Shaping a minibinder for an LprI-like domain

The target was a lysozyme inhibitor LprI-like N-terminal domain-containing protein from Alphaproteobacteria. Its binding site combined largely nonpolar helical faces with two neighboring loops and a few charged side chains. Every structure and binding effect here came from calculation, with nothing measured at the bench.

The target sequence: MRQCISFRRLLLGFVLTFLPFSPASAQNTVNCDNPVSQMEMTLCAERDWQAADAELNTVYKVAMEKMREMDGYLPDSLKGATEALRDAQRAWVPYRDKACAAYGFLARGGTLEPQLIYVCRAQLTRTRVTELNELAGGLGN

The starting binder, 69 residues long: MVTREDLKGLSDEEVREKLREAAEELLEVSPDADEGLRSMARGAIKQDFSKREAAVLLLFFLSQIERAR

Predicted starting complex, target first:
């Protein structure tokens, strides 16, 4: 099915050694301060969601470390903080994606639909980042 | 609360004007929270949408303004 070949020919780092280097970013970089088409608006929403998702992954790792620390203080019969957080996150990710797919139906049949889905995903993801930061901070931090 | 039914009597341009007004208000009340949302609002000010799409965006922006208050 999806082969794990990972395009070993793309990993050779070959292109940068024979071209005059330009320090400039790619000329096709979209300016998300001023998108001028639906395609640009959708791309910017996708990039924002990807940034929120990367932040979530970072915060989740920190929160898991705090859950492991909490379990380290507990007698064995009372442990379970890491499992509880892992189970919560495993339920939350599909919820986010399905809730936003449903929200996208408000724009079904047009090019706006994927943009609305990405904005929804970014918003839910940043709310989750806040929740996990609060959990990692504990009561009174 | 504004609903899609409330917009049925408006012309395409009237809905687009309401959309631009809502996008401008959203940019005022939602400073730096969501770059994708702010980018969407900036793009919406500059583009002509079909009446259907403009109505969806308008109602979405109004909901986002309410959340920001």
């Amino acid at each position: 099915m999806r082969q794990c070949i990972s395009f070993r020919r793309l990993l050779l780092g070959f292109v940068l050694t024979f071209l005059p280097f330009s320090p400039a970013s790619a000329q096709n970089t979209v300016n998300c301060d001023n998108p001028v088409s639906q395609m640009e608006m959708t791309l910017c929403a996708e990039r924002d969601w990807q940034a929120a998702d990367a932040e979530l992954n970072t915060v989740y790792k920190v929160a898991m470390e705090k859950m492991r620390e909490m379990d380290g203080y507990l007698p064995d019969s009372l442990k379970g903080a890491t499992e509880a957080l892992r189970d919560a996150q495993r339920a939350w990710v599909p919820y986010r994606d399905k809730a936003c797919a449903a929200y996208g139906f408000l724009a079904r049949g047009g090019t706006l639909e994927p943009q609305l889905i990405y904005v929804c995903r970014a918003q839910l993801t940043r709310t989750r980042v806040t929740e996990l930061n609060e959990l990692a901070g504990g009561l009174g931090n | 609360m504004v609903t899609r039914e409330d917009l049925k009597g408006l012309s395409d341009e009237e809905v687009r004007e309401k959309l631009r007004e809502a996008a401008e208000e959203l940019l005022e009340v939602s400073p730096d929270a969501d770059e994708g949302l702010r980018s969407m609002a900036r793009g919406a000010i500059k583009q002509d949408f079909s009446k259907r799409e403009a109505a969806v965006l308008l109602l979405f922006f109004l909901s986002q303004i309410e959340r920001a208050r």

The binder met the site with its third and fourth helices and nearby loops. Each candidate was built from, and compared with, the reference, meaning the best design up to that point.

We begin in the binder's third helix with Ser39 to Tyr. The serine had rested against target Cys32 and hydrogen bonded to its backbone. With this swap, predicted affinity fell. The tyrosine lay against target Cys32 and Cys44, but the hydrogen bond was gone, suggesting that extra surface was a poor trade for a small, well-placed hydroxyl.

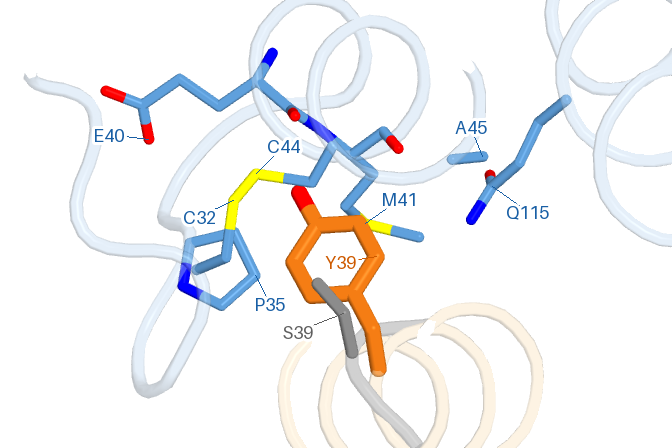
Ser39 to Tyr near target Cys32 and Cys44, with the old side chain gray, the new one orange and target residues blue. Only one of the repeated predictions is pictured each time, with dashes for its possible hydrogen bonds; some don't hold up in repeat predictions, and the text doesn't count them.

Next came Asp34 to Arg together with Gly43 to Glu. The binder's loop aspartate had formed a salt bridge with target Arg126 while sitting near Asp48, and its third-helix glycine had grazed target Pro35 and Met41. Computationally, this candidate bound far less favorably than the reference. It had no reliable docked arrangement. Repulsion from Arg126 or crowding at position 43 could have been responsible, but the pair left them inseparable.

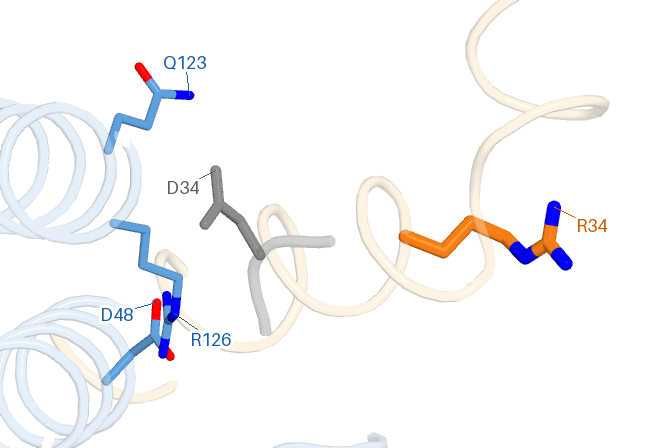
Asp34 to Arg, overlaid on the reference pose, near target Asp48 and Arg126.

Arg42 to Lys changed a third-helix residue that had a salt bridge to target Asp33 and a hydrogen bond to the backbone of Cys32. Once the swap was made, the modelled grip was about as tight as before. Lysine kept the salt bridge and dropped the hydrogen bond, so the charge was probably the useful part. The reference stayed unchanged.

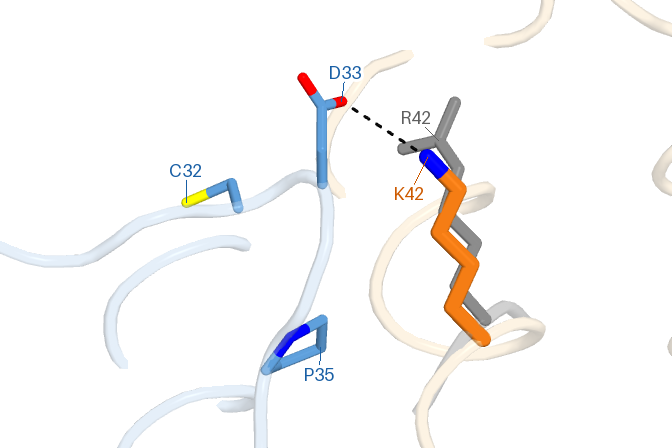
Arg42 to Lys beside target Cys32 and Asp33.

Gly43 to Asn returned to the glycine that brushed target Pro35 and Met41, this time alone. On the prediction, it seemed to hurt binding. The binder could not be placed with confidence, perhaps because the helix passed too close to the target to admit a side chain.

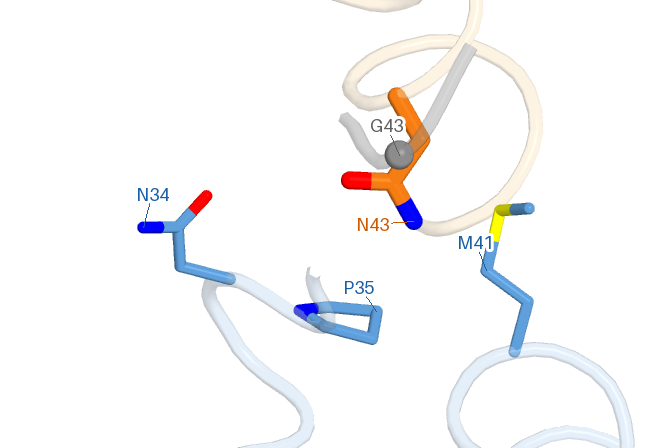
Gly43 to Asn near target Asn34, Pro35 and Met41.

Gly43 to Ala put just a methyl group at that same spot by Pro35 and Met41. Predicted affinity dropped sharply. Again no dependable binding arrangement emerged. Although alanine normally suits a helix, this position apparently needed the space that glycine left. Size alone did not explain why alanine fared worse than asparagine.

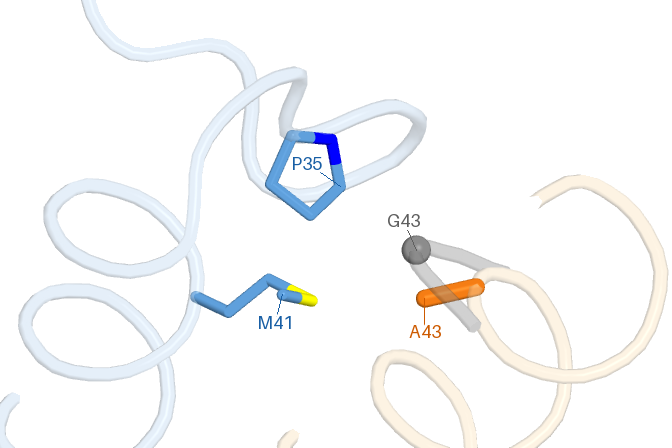
Gly43 to Ala facing target Pro35 and Met41.

Another candidate combined Ala44 to Glu with Arg52 to Ile. The third-helix alanine had lightly touched target Met41, and the fourth-helix arginine had hydrogen bonded to the backbone of target Arg108. In the calculation, the pair compared very unfavorably with the reference. Its position on the target was uncertain. A charge beside methionine and the removal of a hydrogen bond donor were both plausible costs, though neither was isolated.

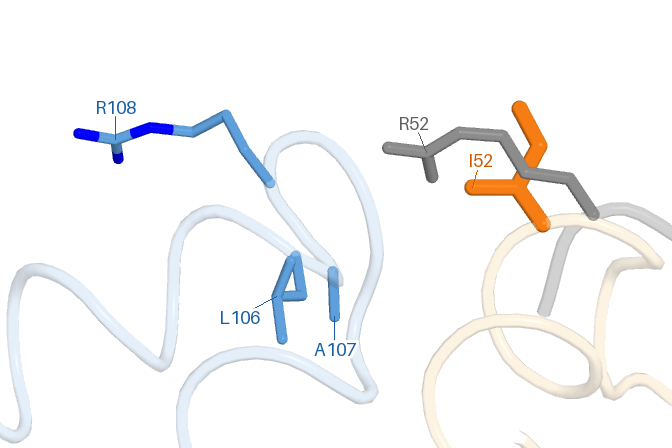
Arg52 to Ile, overlaid on the reference pose, near target Leu106, Ala107 and Arg108.

Met40 to Ile was then paired with Arg52 to Met. Binder Met40, in the third helix, had leaned on target Gln115, while Arg52 had reached the Arg108 backbone. With both in place, the binder was predicted to hold more loosely. Ile40 met target Met41, Ala45 and Val119, but Met52 found no lasting partner, and binder Asp34 lost its salt bridge. Both candidates lacking Arg52 had fared poorly, which hinted at a role for its hydrogen bond, but each carried a second swap.

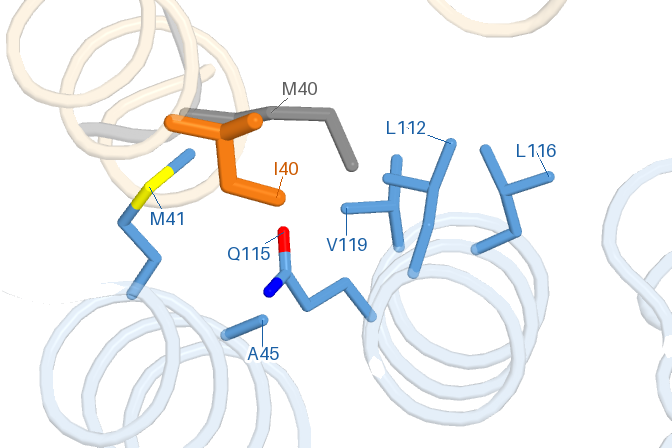
Met40 to Ile among target Met41, Ala45, Gln115 and Val119.

Gly36 to Gln added a side chain early in the third helix, where the binder's backbone had hydrogen bonded to target Asp48. It looked neutral for computed binding. The glutamine settled against target Ala45 and Asp48, while binder Met40 lost Gln115 and Arg42 lost Asp33. Gains and losses may have cancelled, and the swap was not kept.

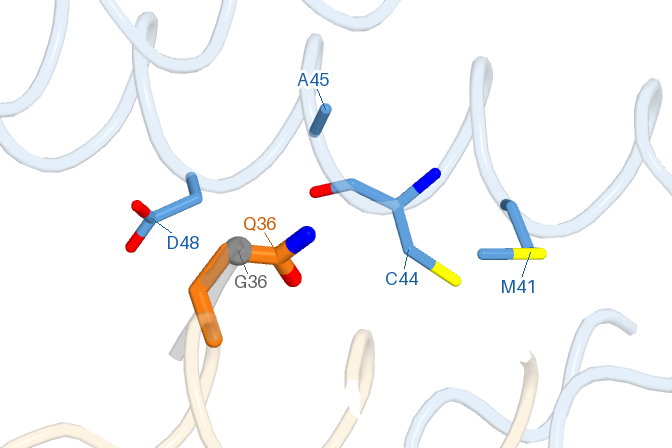
Gly36 to Gln beside target Ala45 and Asp48.

Glu53 to Asp shortened a fourth-helix side chain that had only skimmed target Gly110, Thr111 and Leu112. Predicted affinity rose greatly, and this candidate became the reference. Asp53 hydrogen bonded to Thr111, probably because the shorter, less flexible arm held its carboxylate at a suitable distance from the loop. Elsewhere, binder Phe49 gained contact with target Gln38, and the backbone of binder Ala33 bonded to target Arg126 as Asp34 gave up its salt bridge.

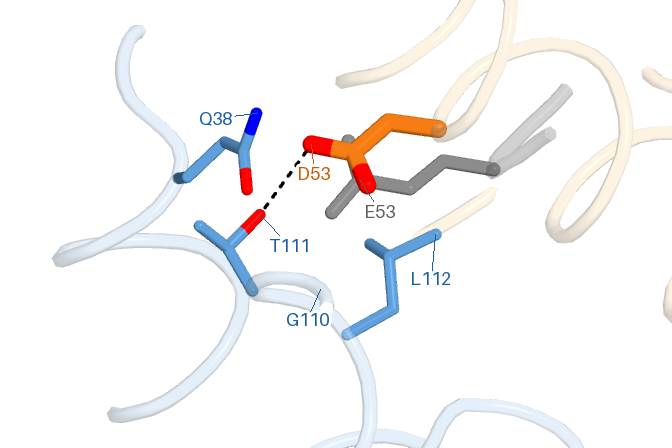
Glu53 to Asp at the target loop around Gly110, Thr111 and Leu112.

With Asp53 carried forward, Phe60 to Tyr added a hydroxyl to a fourth-helix ring nestled among target Tyr103, Leu116 and Val119. Computationally, binding was far less favorable. The tyrosine kept those neighbors and even hydrogen bonded to target Gln123, but Asp53 lost its bond to Thr111. Accommodating a polar group in this greasy patch may have shifted the helix.

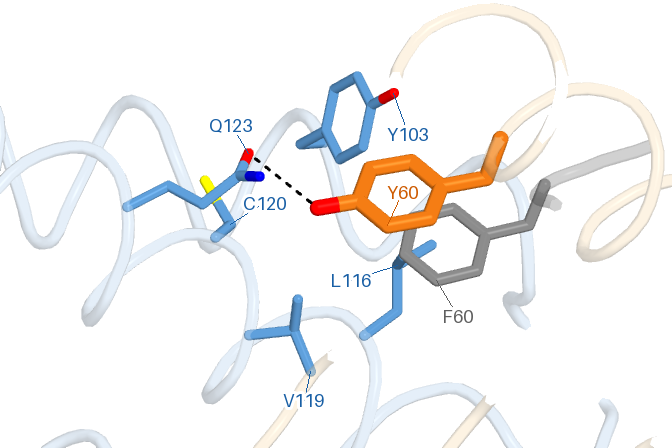
Phe60 to Tyr among target Tyr103, Leu116, Val119 and Gln123.

Phe60 to Gly removed that ring from Tyr103, Leu116 and Val119 altogether. The modelled grip became much looser. Glycine made no persistent contact, presumably leaving the patch uncovered and the helix less stable. Together, the swaps suggested that this spot called for nonpolar bulk with a precise fit.

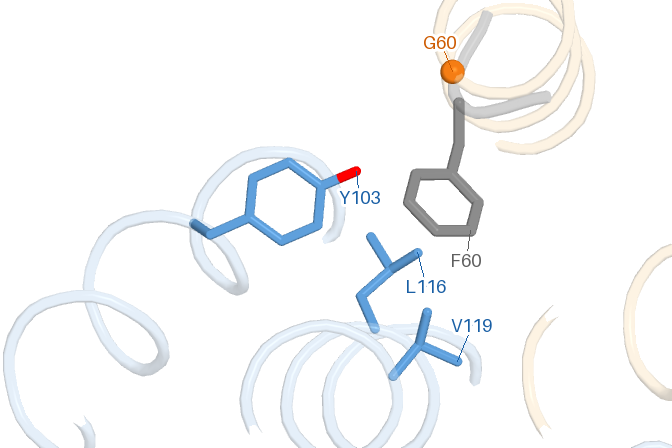
Phe60 to Gly opposite target Tyr103, Leu116 and Val119.

Phe49 to Tyr altered the binder loop between the third and fourth helices, where the phenylalanine had lain against target Gln38 and Met41. The prediction suggested that it hurt binding. The tyrosine scarcely reached either residue, binder Gln47 lost its hold on target Ser37 and Gln38, and the bond from Asp53 to Thr111 disappeared. The hydroxyl likely unsettled the loop's fit.

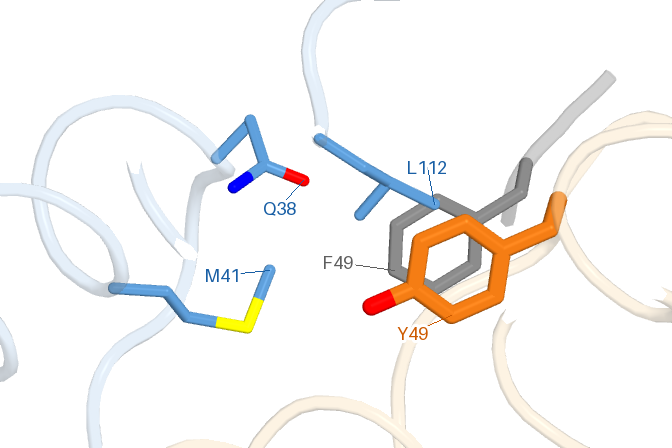
Phe49 to Tyr near target Gln38, Met41 and Leu112.

In the same loop, Gln47 to Phe replaced a residue that had touched target Ser37 and hydrogen bonded to the Gln38 backbone. Predicted affinity held steady. The ring lay across Ser37 and Gln38, apparently making up for the missing hydrogen bond. The reference kept its glutamine.

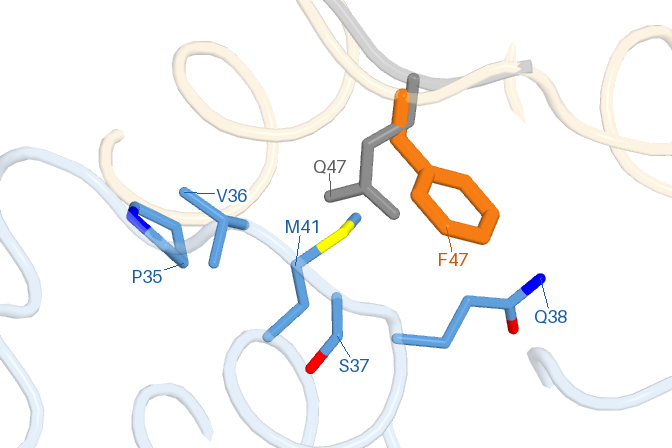
Gln47 to Phe beside target Ser37 and Gln38.

Glu35 to Arg reversed a charge at the start of the third helix, where the glutamate had sat near the similarly negative target Asp48. The candidate's computed binding was comparable to the reference's, and it was set aside. Arginine formed a salt bridge with Asp48 but also approached target Arg126, so one repulsion had probably been exchanged for another.

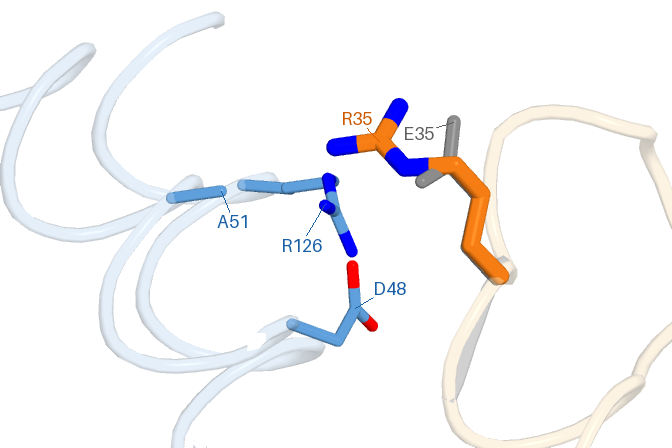
Glu35 to Arg near target Asp48 and Arg126.

Leu57 to Tyr enlarged a fourth-helix residue that had pressed on target Leu112. Once it was made, the predicted hold was much weaker. Tyrosine touched target Met41 and Leu112 and hydrogen bonded to Gln115, yet binder Leu37 lost target Val119 and Phe49 lost Gln38. The ring may have acted as a wedge, displacing its neighbors.

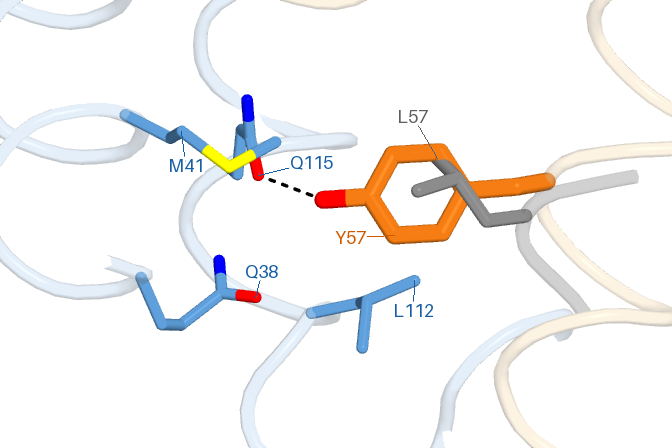
Leu57 to Tyr among target Met41, Leu112 and Gln115.

Leu57 to Ala trimmed the same side chain back from Leu112. It appeared to help predicted binding, and this candidate became the reference. Alanine itself hardly reached Leu112, but binder Phe49 now rested on that leucine, and Asp53 added a hydrogen bond to the Thr111 backbone. In keeping with the tyrosine result, less bulk here seemed to let the neighbors seat more closely.

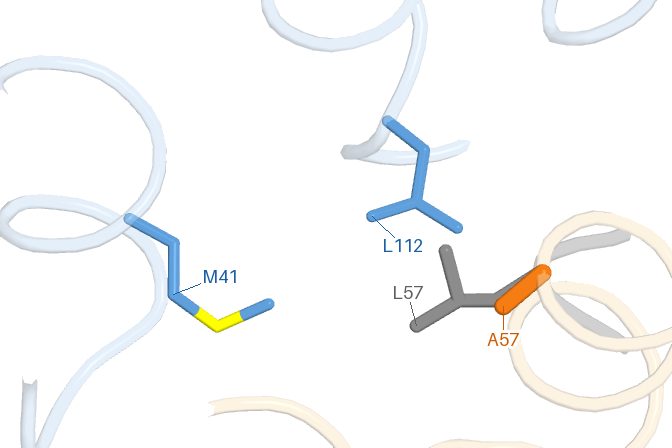
Leu57 to Ala near target Met41 and Leu112.

On the binder carrying Asp53 and Ala57, Arg42 to Lys and Gln47 to Phe were tried together. The arginine had been salt bridged to target Asp33, and the glutamine had been touching target Ser37 and Met41. Predicted affinity rose, and both swaps were kept. Lys42 preserved the salt bridge, Phe47 covered Ser37, Gln38 and Met41, and binder Asp34 regained target Arg126. Each swap had been neutral alone in an earlier design, so neither could take the credit. One possibility was that Gln47, having lost its hydrogen bond when Ala57 arrived, had become cheaper to replace.

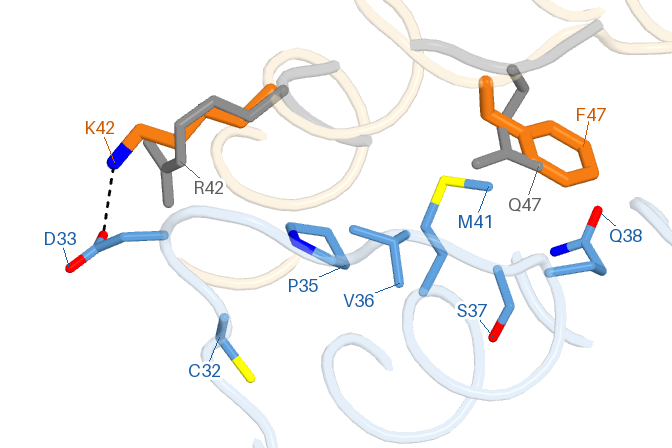
Gln47 to Phe and Arg42 to Lys near target Asp33, Ser37, Gln38 and Met41.

That candidate was the best overall, carrying Arg42 to Lys, Gln47 to Phe, Glu53 to Asp and Leu57 to Ala. Its interface was modelled with confidence, and it was predicted to bind far better than the starting design.

The final binder: MVTREDLKGLSDEEVREKLREAAEELLEVSPDADEGLRSMAKGAIKFDFSKRDAAVALLFFLSQIERAR

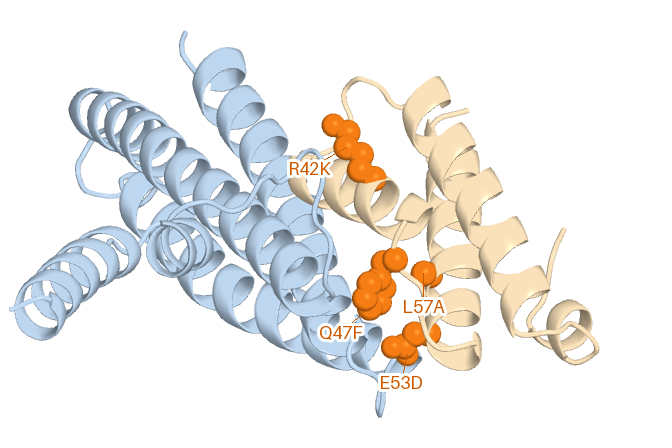
The final complex, with the target pale blue, the binder pale orange and the side chains that differ from the start as orange spheres.

So what did this target want from a binder? The predictions favored phenylalanine at binder position 60, against target Tyr103, Leu116 and Val119, and at 49, against Met41 and Leu112. They favored a short acid at 53 to hydrogen bond with the target loop around Thr111, a small alanine at 57, and glycine at 43. Along the edge, the preferred design had serine at 39 for the Cys32 backbone, a positive charge at 42 for Asp33, and phenylalanine at 47, which helped only in company with Lys42. Arg52 looked worth keeping for the Arg108 backbone, though it was never tested alone.

The predictions argued against tyrosine at binder positions 39, 49, 57 and 60, against emptying position 60, and against adding a side chain at 43. A new contact often came at the expense of an existing one, and the swaps that helped on their own both made a side chain smaller.